# Designing a minibinder for a GAF domain-containing protein

Our target was a GAF domain-containing protein from Bacillaceae.

Target sequence: MERRGEGMESFDFQTAIHQLHEIYEVDLVALAMVLPEEQFLLKWKYISGNLNQQYKRIQLRTGKGVAGAVFKSGKPYIVSNVPTQIDPNKMYHYPILQFEQIKSFVALPLFKNHRVTAVLLVASREIEGAGIALYQRMMDELGECFGPLYLQELMTN

Starting binder sequence: MRNFPIYFFLFRKNKPLRRFLERYEEKKGEEEFRKLAKRVAREFRKAKNPEEKDEIAKRIIKEYQ

Here is the predicted structure of the unmutated complex.
């Protein structure tokens, strides 16, 4: 955390995650962060609404899983229907979706100093519980509210 | 306000409501603030336009004075 800047240690991410869970009335909100000593290795560090503690066992490299895909692309990852949009035979590549029984989600990159440093997951256990509309509301309502991290502005291309 | 970064951010554009909620937190504490702020956020989501949000804010301020 210290390698991401001084504000990271003073900001209460768990409280913010709980508030997001309350405000957007979804089933799960989680934040994955890059580990300080293992660049490009991500762990789910803060969570609200989880069914169990298995998220703690997840370690993701760039490009792997929901968080790794967002970290690599730097772009939102939006799935409104996991059963039809993610191949059932490949669900083992997405452990948070399996462990938490997620059926729809919005995953967003969070930036510090123009680099993706965290991934915010907002998810529902209902098909269509999360999707483009939720994404748009979050981008409209949230901005610099994550302490030292921010949502990227819309790209012009 | 450090304990409520998301709620504070959501209400930043409605100054009378924001100021009322700040005073309400000081007077009633964090738990009562959170209950009220959650209600406001939920009602704002049902509003169809900015005028309905203003009416919601005015009603809540009047109710909790």

Every structure and binding outcome you will meet here was predicted by computer, not measured.

## 1. F9Y

Given F9Y, the design was expected to surpass the starting binder in binding the target. In the binder's first helix, F9 had rested against target L142, G143 and C145. Tyrosine kept those contacts, reached E144, and hydrogen-bonded to the backbone of G143 and E144. Its hydroxyl probably suited the exposed backbone of that target loop. This became our template, the best design so far and the base for further swaps.

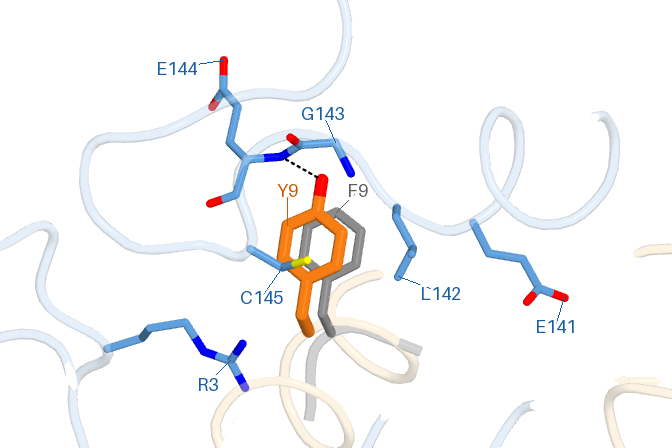
F9Y near target L142, G143, E144 and C145, with the old side chain gray, the new one orange and target residues blue. Only one of the repeated predictions is pictured each time, with dashes for its possible hydrogen bonds; the text counts only contacts that most of the models share.

## 2. F4P

The F4P design's predicted binding badly underperformed the template's. F4, in the loop just before the binder's first helix, had leaned on target Q19. With proline there, no reliable complex emerged. Losing the aromatic ring or stiffening the loop could have been responsible.

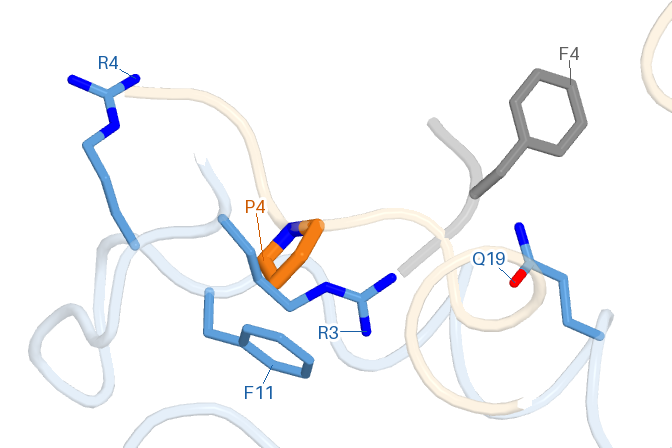
F4P laid onto the template's pose, near target F11 and Q19.

## 3. I6F

Our model estimated that I6F greatly diminished binding. In the first helix, binder I6 had nestled among target A16, Q19, L20, I23 and C145, with its backbone hydrogen-bonded to Q19. The phenylalanine version could not be placed with confidence. Both side chains are hydrophobic, so we might infer that the ring was too large or the wrong shape.

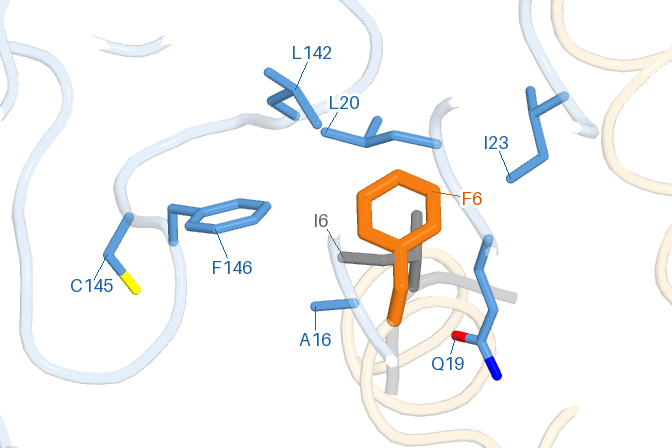
I6F among target A16, Q19, L20, I23 and C145.

## 4. P5R

When we introduced P5R, we saw looser predicted binding. At the start of the first helix, binder P5 had touched target F11 and A16, whereas arginine only grazed Q19.

The binder's F4 also lost contact with target Q19, I6 with C145, and Y9 its hydrogen bond to G143. New contacts, from binder Y9 to the target's L142 backbone and from binder R45 to target E141, apparently did not compensate.

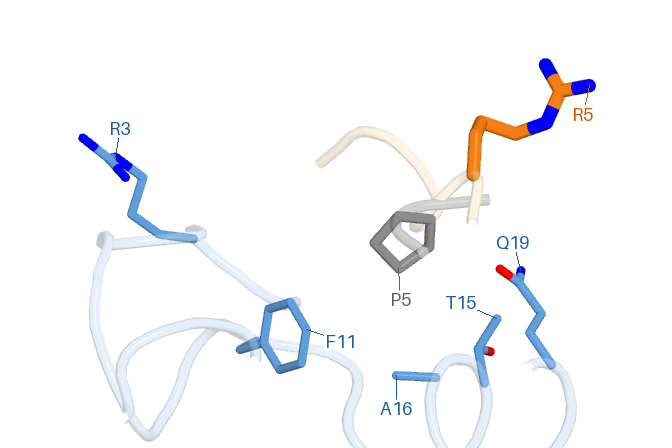
P5R near target F11, T15, A16 and Q19.

## 5. E22D

With the binder carrying E22D, its predicted affinity fell steeply. This E22 belonged to the binder's second helix and had no lasting contact with the target, yet aspartate left the complex uncertain. The contacts don't explain that, though aspartate is generally less comfortable in helices.

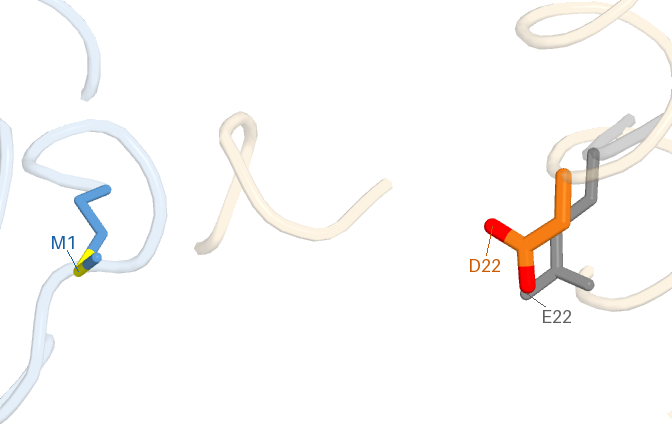
Binder swap E22D, shown with target M1.

## 6. Y7D

The predicted effect of Y7D on target engagement was a large reduction. From the first helix, binder Y7 had lain against target Q19 and I23, hydrogen-bonding to target E22 and, through its own backbone, to Q19. Aspartate gave no dependable binding arrangement. It removed the ring and put a negative charge near the target's glutamate, and either could have hurt.

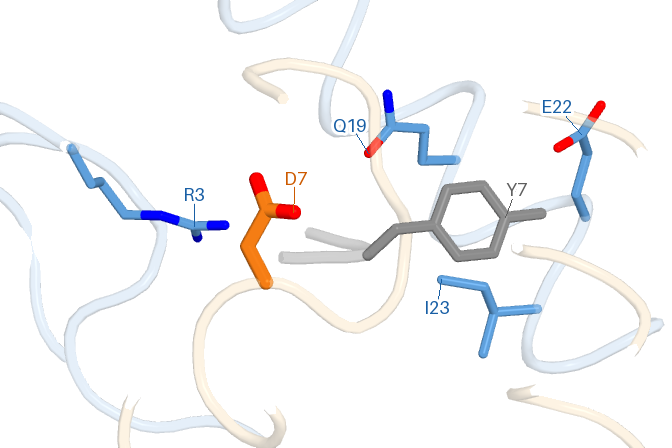
Y7D laid onto the template's pose, near target Q19, E22 and I23.

## 7. Y9P

Given Y9P, the design was expected to fall far short of the template in binding. The binder's tyrosine had covered target L142 through C145 and hydrogen-bonded to the backbone there. With proline, the model could not settle on a complex. Besides removing the aromatic ring and hydroxyl, proline probably disturbed the helix, since it lacks a backbone NH.

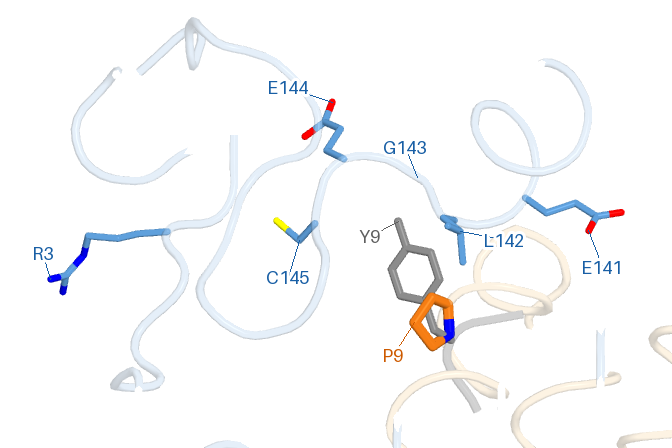
Y9P beside target L142, G143, E144 and C145.

## 8. F8L

The F8L design's computed binding lagged far behind the template's. F8 sat in the binder's first helix without consistently touching the target, but with leucine the docking became doubtful. Perhaps the ring supported the binder's own fold, although the interface offered no explanation.

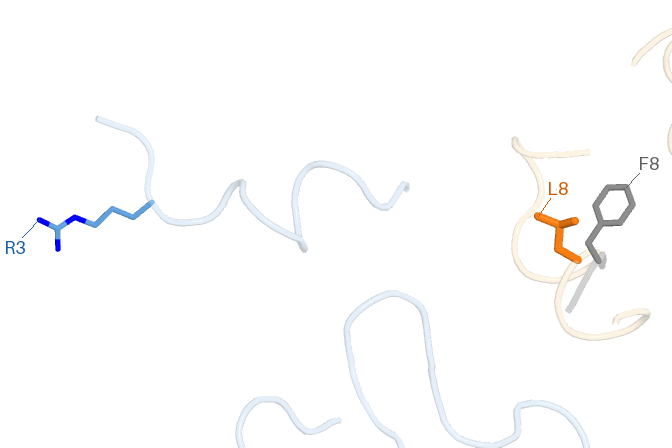
Binder swap F8L, shown with target R3.

## 9. P5N

Our model estimated that P5N sharply weakened binding. Where binder P5 had met target F11 and A16, asparagine produced no trustworthy pose. Like arginine, it replaced a compact, nonpolar ring with a more flexible, polar side chain, which may have suited that spot poorly.

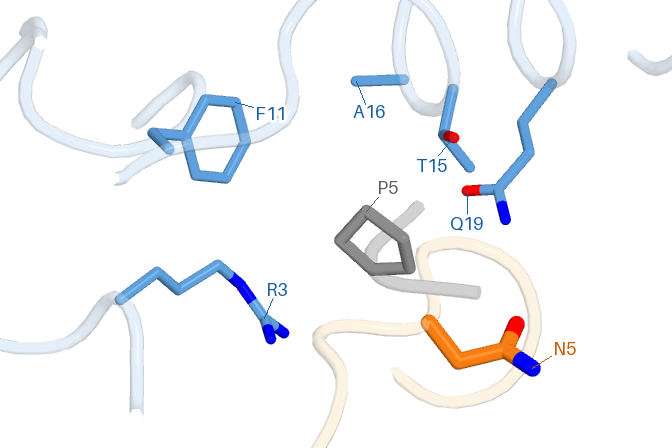
P5N near target F11, T15, A16 and Q19.

## 10. R12H

When we introduced R12H, predicted binding became much looser. Binder R12, in the loop after the first helix, had only brushed target E141, yet histidine left the binder's position unresolved. Arginine's positive charge may have helped near that glutamate, but so faint a contact hardly accounts for the drop.

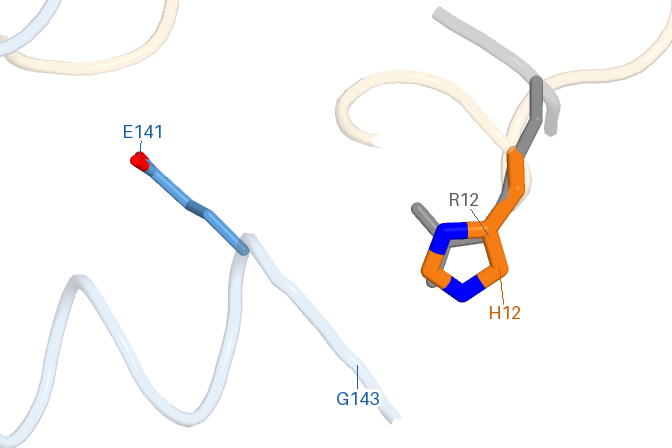
R12H near target E141 and G143.

## 11. P5V

With P5V in the binder, expected affinity dropped heavily. Valine is small and nonpolar, so you might think it could replace proline against target F11 and A16, but no convincing complex formed. Arginine, asparagine and valine had now all fared worse. That pointed beyond polarity, perhaps to proline's shape or its rigid backbone at the start of the helix.

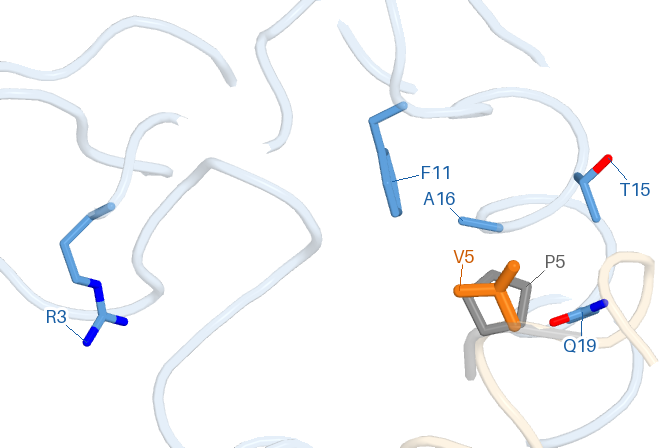
P5V near target F11, T15, A16 and Q19.

## 12. R45E

The computed effect of R45E was greatly reduced engagement. From the third helix, binder R45 had formed a salt bridge with target E141, hydrogen-bonded to the backbone of I23, and pressed against I23, Y24 and the like-charged R137. Glutamate yielded no credible pose. Any attraction to R137 was presumably outweighed by repulsion from E141 and the loss of arginine's hydrogen bonding.

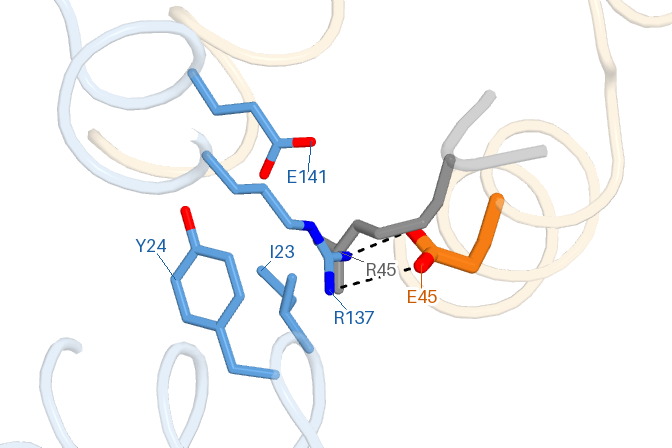
R45E near target I23, Y24, R137 and E141.

## 13. E22M

Given E22M, the design was expected to bind far less well than the template. The binder's E22 had no persistent target partner, but methionine, like aspartate, left the placement in doubt. Methionine suits helices and aspartate keeps the charge, so neither property alone seemed sufficient. Once again, the contacts gave no answer.

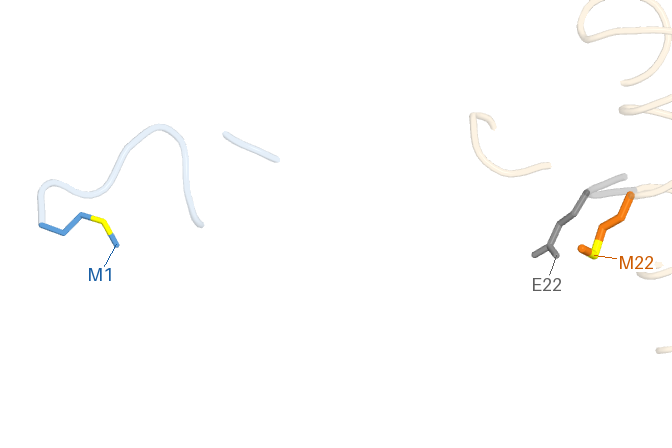
Binder swap E22M, shown with target M1.

## 14. E25S

The E25S design's predicted binding roughly paralleled the template's. At this position in the binder's second helix, neither glutamate nor serine held on to the target. Elsewhere, binder Y9 lost its hydrogen bond to target G143 and binder R45 stopped packing against target I23, at little apparent cost. We kept the template, with its glutamate.

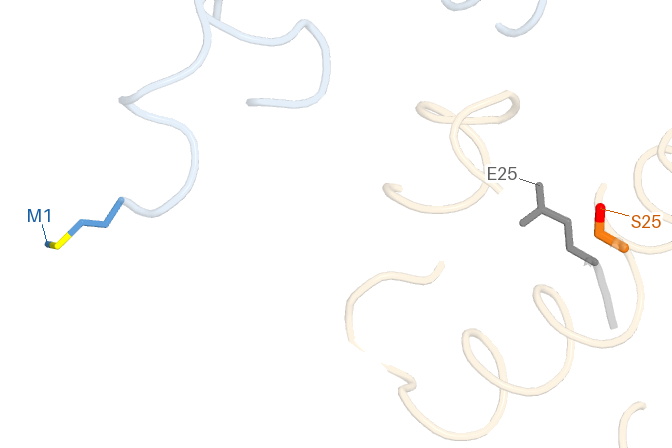
Binder swap E25S, shown with target M1.

## 15. L10N

Our model estimated that L10N severely diminished binding. L10, in the binder's first helix, had sat against target I23 and E141. With asparagine, the prediction gave no clear binding mode. A shorter, polar side chain was probably a poor cover for the hydrophobic I23.

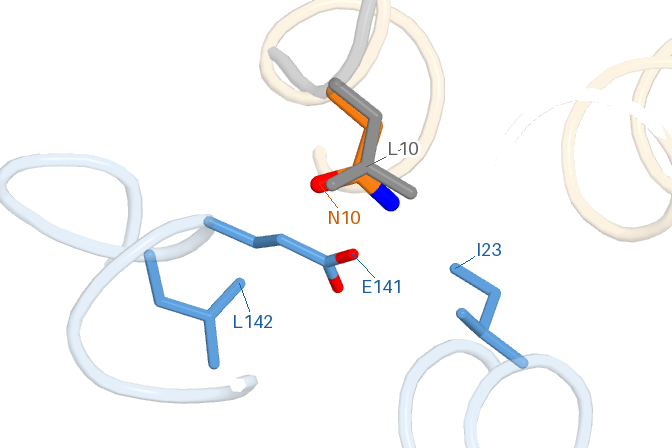
L10N laid onto the template's pose, near target I23, E141 and L142.

## 16. A41L

When we introduced A41L, we saw much tighter predicted binding. In the binder's third helix, alanine had made no sustained target contact. Leucine reached target I23, plausibly filling out the hydrophobic cluster that binder I6, Y7 and L10 formed around it.

Binder K38 also gained a salt bridge to target E22, and binder P5 traded target F11 for T15. Binder R45 no longer packed against I23, and Y9's hydrogen bonds now went to the backbone of target L142 and C145. This design, carrying F9Y and A41L, became the template.

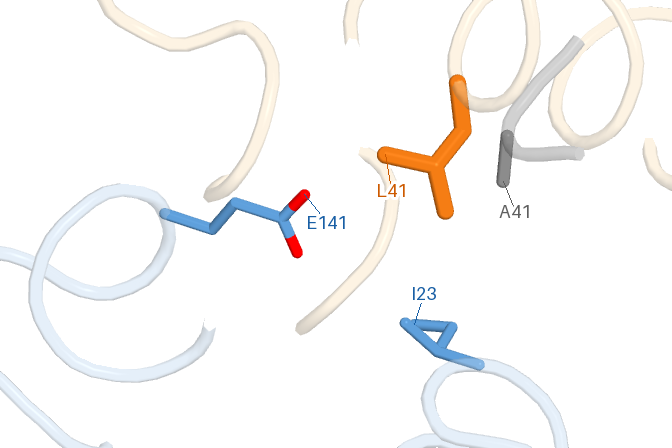
A41L near target I23 and E141.

## 17. Y9S

With the binder carrying Y9S, its predicted affinity fell. Tyrosine had both packed against and hydrogen-bonded to target L142 and C145. Serine still touched C145 and hydrogen-bonded to the G143 backbone, but lost L142. Meanwhile, binder P5 shifted from target T15 to F11 and A16, and binder R12 met target G143.

Compare what we saw at position 9. Phenylalanine offered a ring, serine a hydroxyl and proline neither, and each trailed tyrosine, suggesting that the combination mattered.

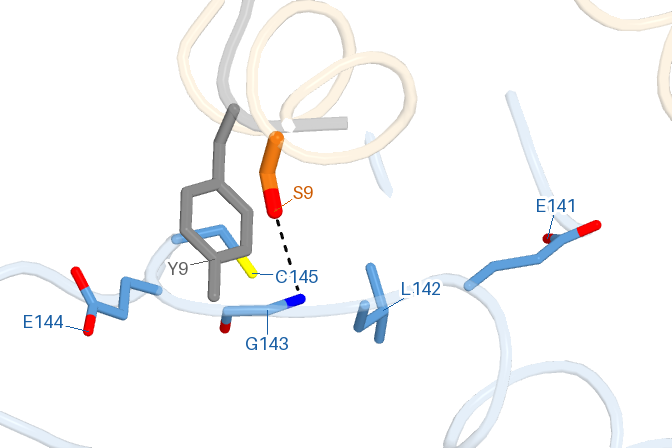
Y9S beside target L142, G143 and C145.

## What this target wants from a binder

The best design overall was design 16, which carried F9Y and A41L. It was predicted to bind far better than the starting binder, with a confidently modelled interface.

Final binder sequence: MRNFPIYFYLFRKNKPLRRFLERYEEKKGEEEFRKLAKRVLREFRKAKNPEEKDEIAKRIIKEYQ

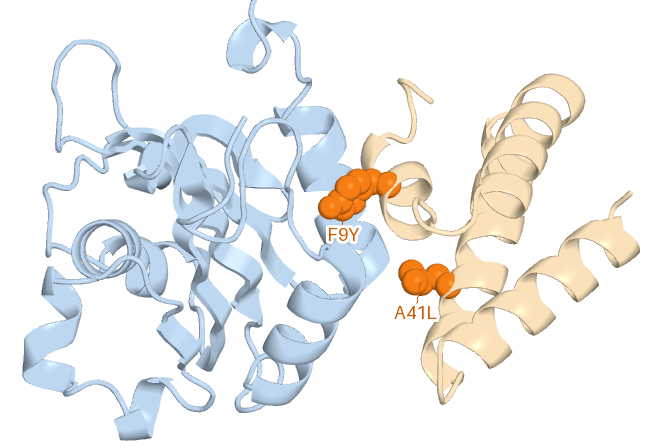
The final complex, with the target pale blue, the binder pale orange and the side chains at binder positions 9 and 41 as orange spheres.

So what should you take away? The predictions favored hydrophobic cover around target I23, from isoleucine at binder position 6, tyrosine at 7 and leucines at 10 and 41. At position 9 they favored tyrosine, which could both lie against the target's L142 to C145 stretch and hydrogen-bond to its backbone. Near target Q19, they favored keeping the binder's F4 and P5, while the backbone of binder N3, I6 and Y7 supplied hydrogen bonds.

Around that core, positive side chains met the target's glutamates. Binder R45 paired with E141, and R12 hydrogen-bonded to that residue's backbone. Binder R34 and K38 paired with target E22, although neither was tested by a swap.

The predictions argued against phenylalanine at binder position 6, negative charge at 7 or 45, proline at 4 or 9, serine at 9, asparagine at 10 and histidine at 12. They also favored leaving the binder's F8 and E22 alone, a reminder that a residue with no steady hold on the target may still matter.